The target is a stress-inducible protein from Papaver: MKGAEAFQEKQYSLAALWYSKALEIAPTDATLLSNRSSCHAYKQKGLEALKDATECISLRPDWPKAHYRAGVALSILKMYGKAADAFLKGLKLDPENKELEDAFRMLMKLD

The starting binder is a nanobody of 113 residues: QVQLQESGGGLVQPGGSLRLSCAASGTIIGSTAMGWYRQAPGKERELVASIASSGTTEYAESVEGRFTISRDNVKNTLYLQMNSLKPEDTAMYYCRDFNTKSWGQGTQVTVSS

Backbone model:
Amino acid sequence: MKGAEAFQEKQYSLAALWYSKALEIAPTDATLLSNRSSCHAYKQKGLEALKDATECISLRPDWPKAHYRAGVALSILKMYGKAADAFLKGLKLDPENKELEDAFRMLMKLD
Amino acid sequence: QVQLQESGGGLVQPGGSLRLSCAASGTIIGSTAMGWYRQAPGKERELVASIASSGTTEYAESVEGRFTISRDNVKNTLYLQMNSLKPEDTAMYYCRDFNTKSWGQGTQVTVSS
């Protein structure tokens, strides 16, 4: 709620703070972890983004978004092979996912 | 550091088959995602097949059902089996290590009647 509003205003540090407060109350909420991972990614905090994405995968391993978050975080860390692995896992789970397709194609064009 | 050497290209008639190989050194083929790309004259290089470290594969729609990517981790070699070849498959084919983003030198495939 307040985290989503901050995120829309591109206030990613504030958004991450609100998601962190929400996670104190609901520590196993995969949606909150996914949202916080996104905040960290926008701030180019690859390690923090990956930590949240990894926990998100642990909680919901068959959720394509969780693997997308991991792929983005790994890309920031320049771990391109592992980023490709993550995006491909997400695409296996949801082959029609446009967000994952676009991310995978963009990663494959990087040089 | 990473060296990739493609082989197995050649001239083949439509409907024919070829198996491309990519021998790797300086990287371990099963440890990272890898792929095969192709570049036809006057076109951009495009990804045609990829294989994740887990073994999960993905194919471009234009080659689905005709091409098969695989690997032999003992020989540290990536393969592309190409069946039912068409003139539009004519291109230089490259393997790529996605972790280091290294390219091979390519092997030419020409499909001509």

The site is a helical surface, running from target Tyr80 to Lys92 and taking in Phe104 and Met108, with Leu110 and Asp111 in the adjoining tail. The nanobody's CDR2 loop lies against target Asp85, Leu88 and Lys92, while its CDR3 loop meets Tyr80, Met108 and the tail. From the binder's framework, Tyr37 hydrogen-bonds to the backbone of target Met108, and Leu47 rests on Phe104 and Met108. Numbering is sequential along each chain and follows no antibody scheme. None of these binders has been made or assayed, so all structures and binding effects are predictions.

The first mutant carries A33S and S50T. Binder Ala33, in CDR1, only grazes target Gly81, Ala84 and Asp85, and binder Ser50 grazes Leu88 and Phe104. The change is predicted to hurt binding badly. No reliable bound structure emerges, so contacts cannot explain why such modest additions cost so much. The starting design remains the incumbent, the best design so far and the parent of each mutant until one surpasses it.

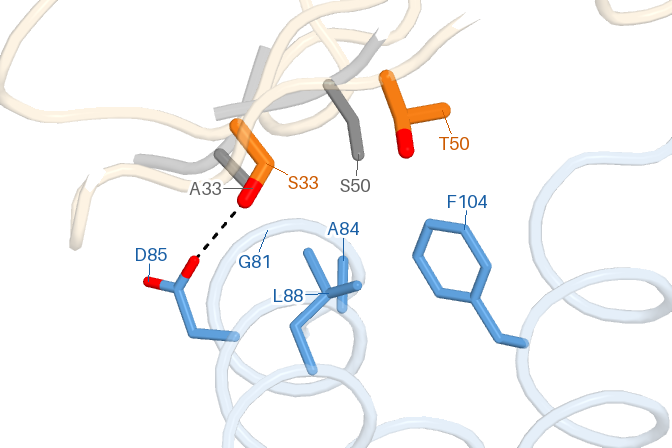
A33S and S50T, with old side chains in gray, new ones in orange, and target Gly81, Ala84, Asp85, Leu88 and Phe104 in blue. The close-ups each come from a single predicted structure, whose polar contacts are dashed; the text goes by what most predictions agree on, which may be fewer bonds.

Next come T56S and K101S. Binder Thr56 rests on target Lys92, and binder Lys101 lies along Tyr80, Leu110 and Asp111. Applied to the incumbent, the pair strongly disfavors predicted binding. The mutant cannot be placed with confidence. Both swaps shorten a side chain, which may remove packing at opposite ends of the site.

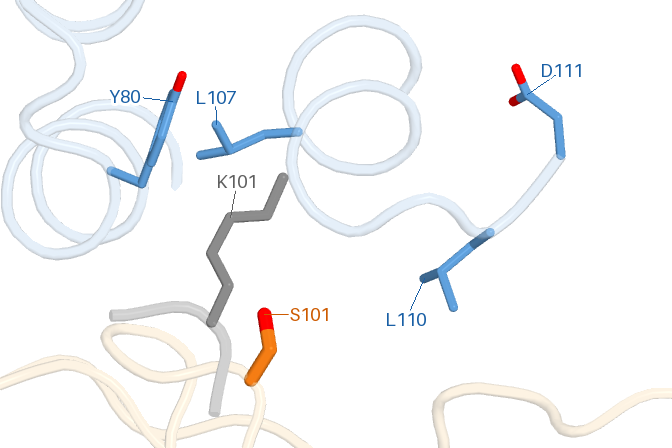
K101S beside target Tyr80, Leu107, Leu110 and Asp111.

S53N and F98D replace a serine that hydrogen-bonds to target Asp85 through both backbone and side chain, and a phenylalanine that leans on target Met108. The computed binding verdict is very unfavorable, and the position of the binder becomes uncertain. Asparagine may miss serine's bonding geometry, and a charged aspartate is a poor partner for a nonpolar methionine.

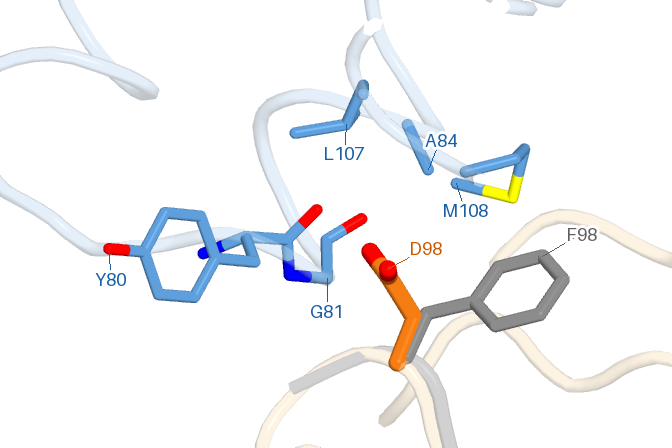
F98D, overlaid on the earlier pose, with target Tyr80, Gly81, Ala84, Leu107 and Met108.

T32S and S50L alter two light contacts, those of binder Thr32 with target Gly81 and Asp85 and of binder Ser50 with Leu88 and Phe104. In this mutant, the modelled hold on the target is far weaker. No dependable complex is found. Leucine may be too bulky for position 50, although its effect cannot be separated from that of T32S.

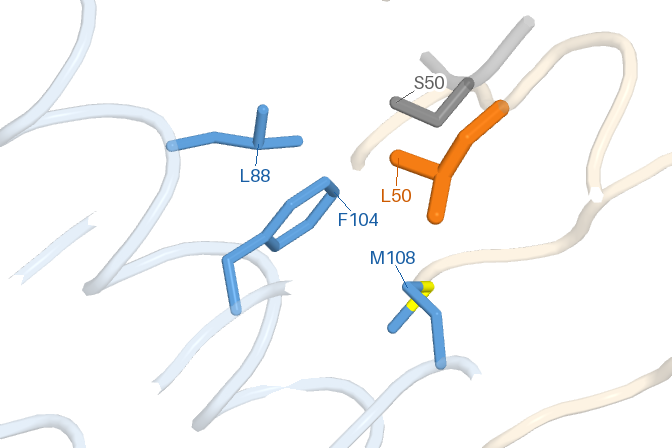
S50L near target Leu88, Phe104 and Met108.

S53H and F98I return to the serine bonded to target Asp85 and the ring on target Met108. Swap them in and the nanobody is expected to be a much weaker binder, with no well-defined placement. Isoleucine keeps position 98 nonpolar, so perhaps a flat ring matters there, or perhaps histidine cannot stand in for the small serine.

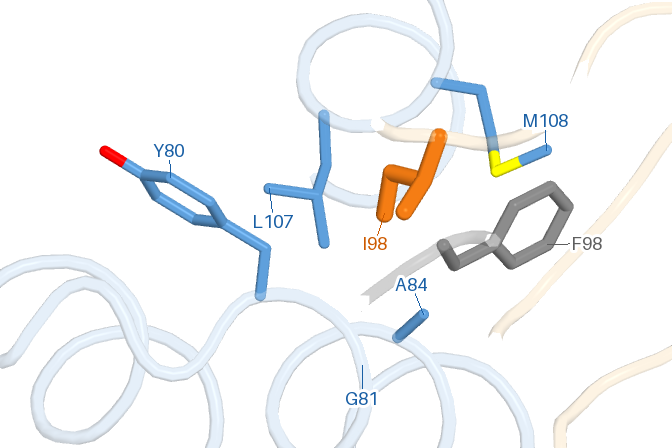
F98I among target Tyr80, Gly81, Ala84, Leu107 and Met108.

The next mutant combines A52L with R96I. Binder Ala52 sits against target Leu88. Binder Arg96 hydrogen-bonds to the backbones of target Met108 and Leu110 and forms a salt bridge with Asp111. The change severely hurts predicted binding and leaves no trustworthy structure. Isoleucine's side chain can make none of arginine's polar bonds, and leucine may crowd a space that suits a methyl group.

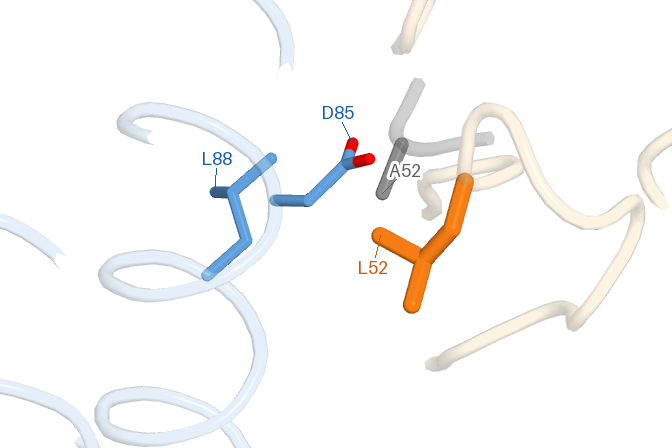
A52L next to target Asp85 and Leu88.

T56I and E58F both lie in CDR2, where the threonine touches target Lys92 and the glutamate touches target Leu88. Applied to the incumbent, they strongly favor binding in the prediction. Ile56 spans target Leu88, Lys89 and Lys92, while Phe58 reaches Leu88, Leu91, Glu101, Phe104 and Arg105. The likely gain is a broader nonpolar cover over the target's leucines, in place of a polar and a charged group. Even lysines offer useful packing surface, because their charge sits at the end of a hydrocarbon stem. Both swaps are carried forward in the new incumbent.

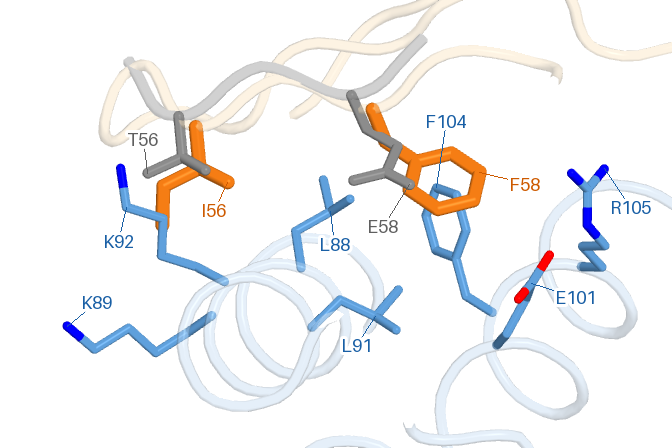
E58F and T56I with target Leu88, Lys89, Leu91, Lys92, Glu101, Phe104 and Arg105.

I29V and K101R follow. Binder Ile29 makes no lasting contact with the target, and binder Lys101 now lies on target Tyr80 and Asp111. The predicted verdict on binding is favorable. Val29 also lacks a steady contact, whereas Arg101 keeps both of lysine's partners and adds a hydrogen bond to the Asp111 backbone. Binder Arg96, however, loses its salt bridge to that residue. The added bond may contribute, but an indirect effect of Val29 cannot be excluded. This mutant becomes the incumbent.

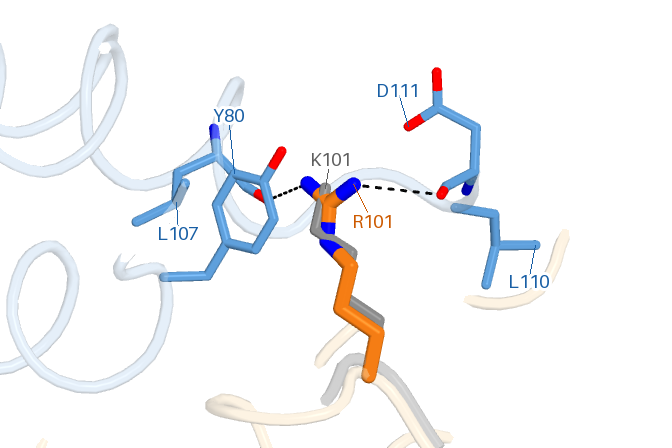
K101R alongside target Tyr80, Leu107, Leu110 and Asp111.

T32F and F98Y enlarge a threonine that skims target Gly81 and add a hydroxyl to the ring on target Met108. In this mutant, the computed hold on the target is essentially unchanged. Phe32 settles on Gly81, Tyr98 meets Ala84, Phe104 and Met108, and binder Ser50 draws closer to Leu88 and Phe104. Against this, binder Tyr37 and Leu47 lose their contacts with Met108, and Phe58 leaves target Arg105. Gains and losses appear to cancel, and neither swap is kept.

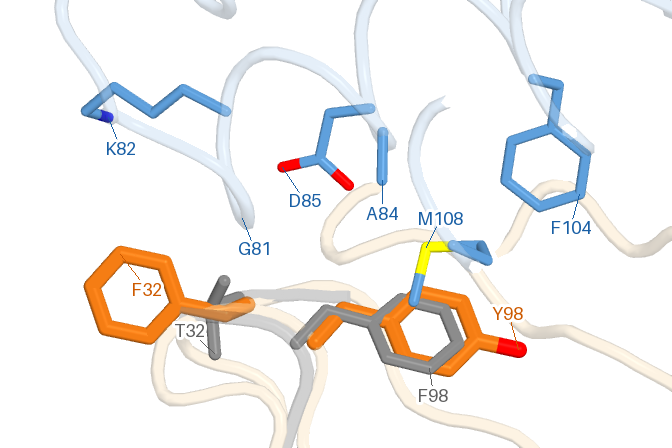
F98Y and T32F with target Gly81, Lys82, Ala84, Asp85, Phe104 and Met108.

F58Y comes paired with the reversion R101K. Binder Phe58 covers target Leu88, Leu91, Glu101, Phe104 and Arg105, and binder Arg101 engages Tyr80 and Asp111. Swap in both and the nanobody is predicted to bind much like the incumbent, which stays. Tyr58 gains a hydrogen bond to target Glu101 but loses Arg105. Binder Lys101 reproduces arginine's contacts, including the backbone bond, so that bond does not require arginine. Either ring seems to serve at 58, and either long basic residue at 101.

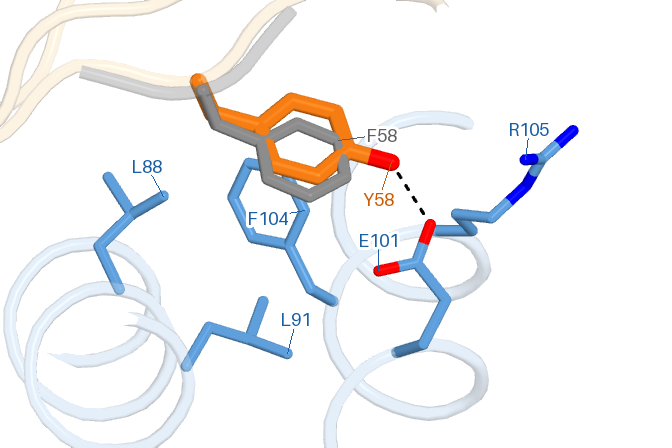
F58Y facing target Leu88, Leu91, Glu101, Phe104 and Arg105.

A33N and I56A replace the alanine close to target Gly81, Ala84 and Asp85 and the isoleucine spanning Leu88, Lys89 and Lys92. The change is expected to hurt binding greatly, and no convincing complex results. Alanine is probably too short to maintain the packing at 56, and asparagine may fit poorly against the helix.

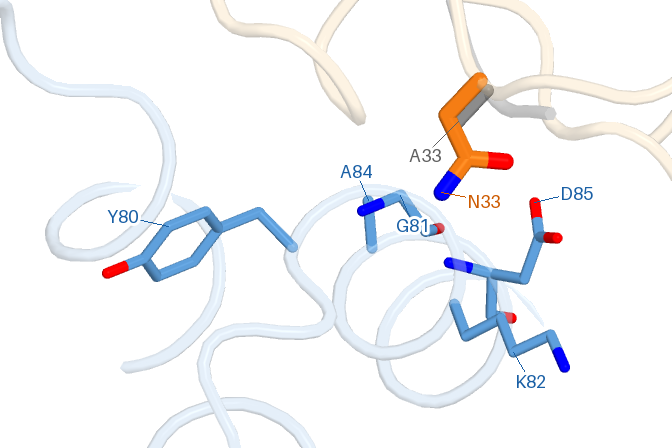
A33N, overlaid on the earlier pose, with target Tyr80, Gly81, Lys82, Ala84 and Asp85.

A33F and R96I alter the same lightly touching alanine and the arginine bonded to the backbone of target Met108. Applied to the incumbent, they sharply disfavor modelled binding. The binder shifts, bringing Phe33 onto target Gly81, Ala84, Phe104, Leu107 and Met108. Binder Ile96 and Tyr37 meet Leu110, and binder Asn99 bonds to the backbones of Tyr80 and Gly81. Meanwhile binder Leu47 leaves Phe104, and Ala52 leaves Asp85 and Leu88. The large ring may collect its contacts at the expense of established ones, just as arginine's bond is removed.

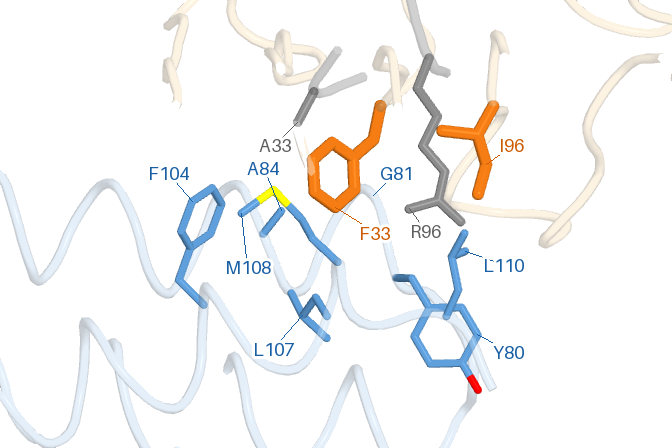
A33F and R96I with target Tyr80, Gly81, Ala84, Phe104, Leu107, Met108 and Leu110.

S50Y and R101G exchange the serine just within reach of target Leu88 and Phe104 and the arginine on Tyr80 and Asp111. The predicted binding verdict is heavily unfavorable. In a shifted pose, Tyr50 hydrogen-bonds to target Asp85 and touches Leu88, Phe104 and Met108, and the backbone of binder Thr57 bonds to Lys92. Gly101 holds nothing steadily. Binder Ala52 loses Leu88, Ser53 loses its backbone bond to Asp85, and Phe58 loses target Glu101. Tyrosine plausibly wedges CDR2 out of place while glycine releases the tail.

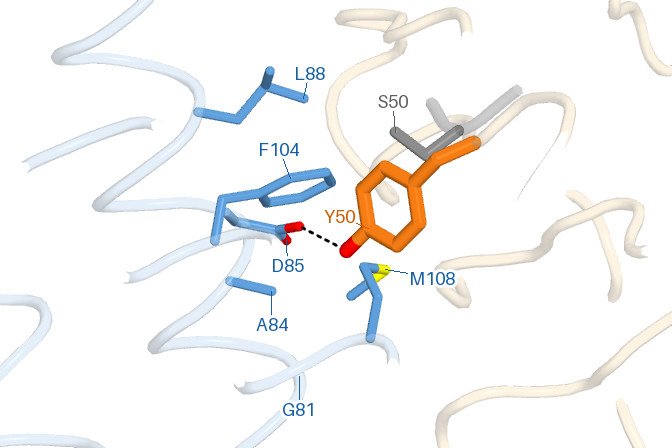
S50Y amid target Gly81, Ala84, Asp85, Leu88, Phe104 and Met108.

A52L and S53R enlarge two neighbors, the alanine against target Asp85 and Leu88 and the serine bonded twice to Asp85. Swap them in and the nanobody ends up a far weaker binder by computation. It adopts a different pose, with Leu52 on target Ala103 and Met106, and Arg53 touching Lys98 and forming a salt bridge with Asp102. The move suggests that the enlarged loop no longer fits its original place.

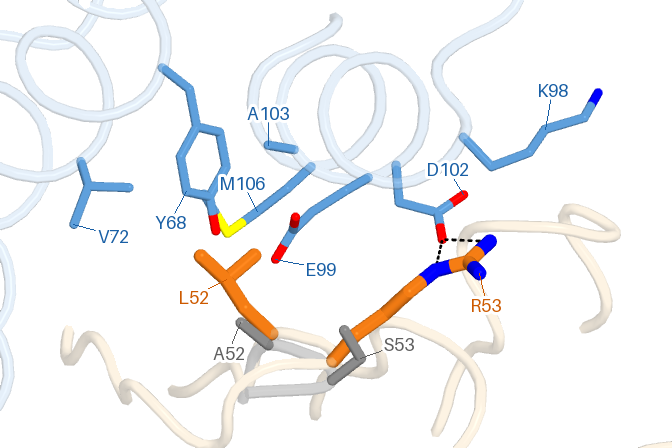
A52L and S53R, with the old binder overlaid on the new pose, near target Lys98, Asp102, Ala103 and Met106.

In the A52Y and R96I mutant, the residues replaced are the alanine on target Asp85 and Leu88 and the arginine bonded to the Met108 backbone. The change does great harm to predicted binding, and the pose is unresolved. Crowding at 52 and the loss of a hydrogen-bond donor at 96 are both plausible causes.

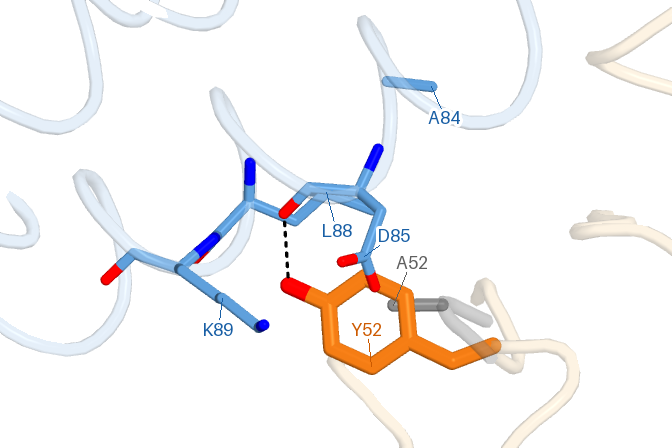
A52Y beside target Ala84, Asp85, Leu88 and Lys89.

A52R and F98R put arginine in place of that alanine and of the phenylalanine on target Met108. Applied to the incumbent, they are computed to disfavor binding strongly. No credible arrangement appears. Although target Asp85 offers an opposite charge, position 52 probably lacks room for arginine, and position 98 trades its nonpolar ring for a charged group.

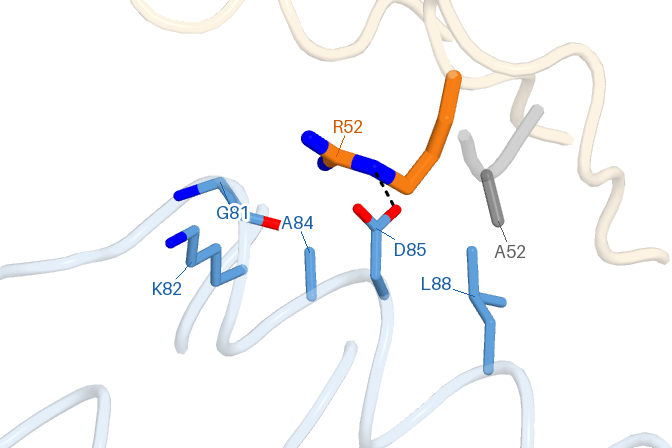
A52R near target Gly81, Lys82, Ala84, Asp85 and Leu88.

A33P and S50P introduce proline where alanine brushes target Gly81, Ala84 and Asp85 and where serine brushes Leu88 and Phe104. The modelled binding verdict is favorable. Pro33 sits snugly on Gly81 and Asp85, and Pro50 on Leu88 and Phe104. Binder Arg96 regains its salt bridge with Asp111. Binder Phe58 gains target Lys92 but gives up Glu101 and Phe104, and Ala52 loses Asp85. Proline's compact ring may fill these shallow gaps while restraining the backbone, though the share of each swap is unknown. Both pass into the new incumbent.

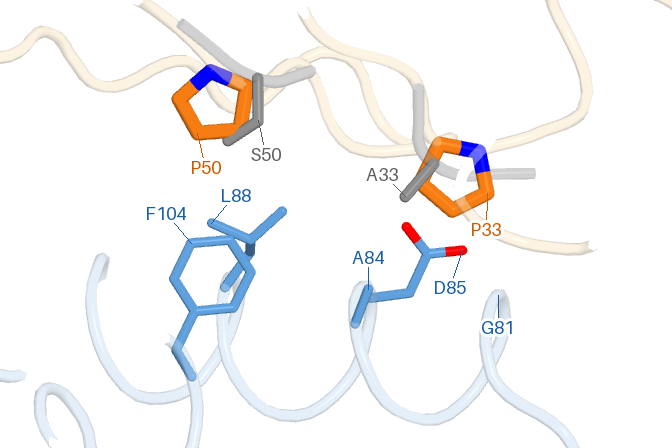
A33P and S50P with target Gly81, Ala84, Asp85, Leu88 and Phe104.

P50A and F98P replace the proline on target Leu88 and Phe104 and the phenylalanine that now touches Ala84 and Met108. In this mutant, the predicted hold on the target is much weaker. Ala50 keeps only Phe104, and Pro98 meets Tyr80 and Met108. Binder Phe58 trades target Lys92 for Glu101, Phe104 and Arg105. Hydrogen bonds from binder Ser53 to Asp85 and from Arg96 to the Met108 backbone disappear, which suggests that altered packing unsettles the polar anchors too.

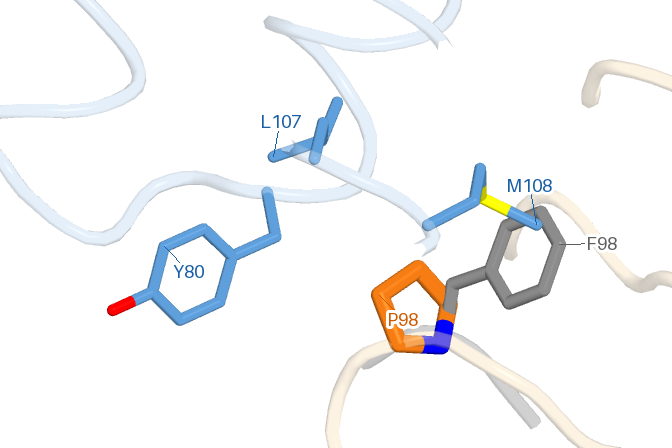
F98P, with the old binder overlaid on the new pose, beside target Tyr80, Leu107 and Met108.

P33L and R101S change the proline against target Gly81 and Asp85 and the arginine resting on target Tyr80. Swap in the pair and the expected result is a far weaker binder, for which no secure pose is found. Leucine may protrude too far toward the helix, and serine is probably too short to reach Tyr80.

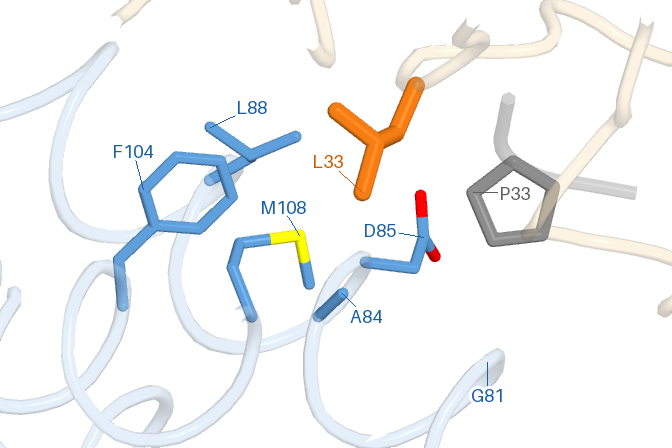
P33L among target Gly81, Ala84, Asp85, Leu88, Phe104 and Met108.

The best design overall is therefore the incumbent carrying I29V, A33P, S50P, T56I, E58F and K101R. Its interface is modelled with confidence, and its predicted binding is far better than that of the starting nanobody.

Its sequence is: QVQLQESGGGLVQPGGSLRLSCAASGTIVGSTPMGWYRQAPGKERELVAPIASSGITFYAESVEGRFTISRDNVKNTLYLQMNSLKPEDTAMYYCRDFNTRSWGQGTQVTVSS

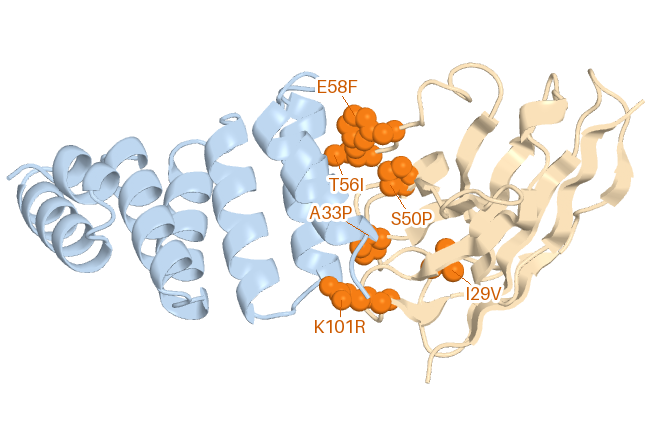
The final complex, with the target pale blue, the binder pale orange, and side chains that differ from the start as orange spheres.

On this target, the predictions favor nonpolar cover around Leu88. The largest gain comes with isoleucine at binder position 56 together with phenylalanine at 58, where tyrosine also appears acceptable. Binder positions 33 and 50 do best as a pair of compact prolines, one against target Gly81 and Asp85 and the other against Leu88 and Phe104. Nearby, the favored designs keep a small alanine at 52 and a serine at 53 to bond with target Asp85.

Toward the target's tail, they keep binder Arg96 for backbone hydrogen bonds and a salt bridge, an aromatic ring at 98 against target Met108, and arginine or lysine at 101 against target Tyr80, supported by framework Tyr37 and Leu47. Because the swaps come in pairs, each preference is an inference. With that caution, the predictions argue against bulky side chains at binder positions 33, 50, 52 and 53, against shortening 56 or 101, and against giving up the arginine at 96 or the aromatic ring at 98.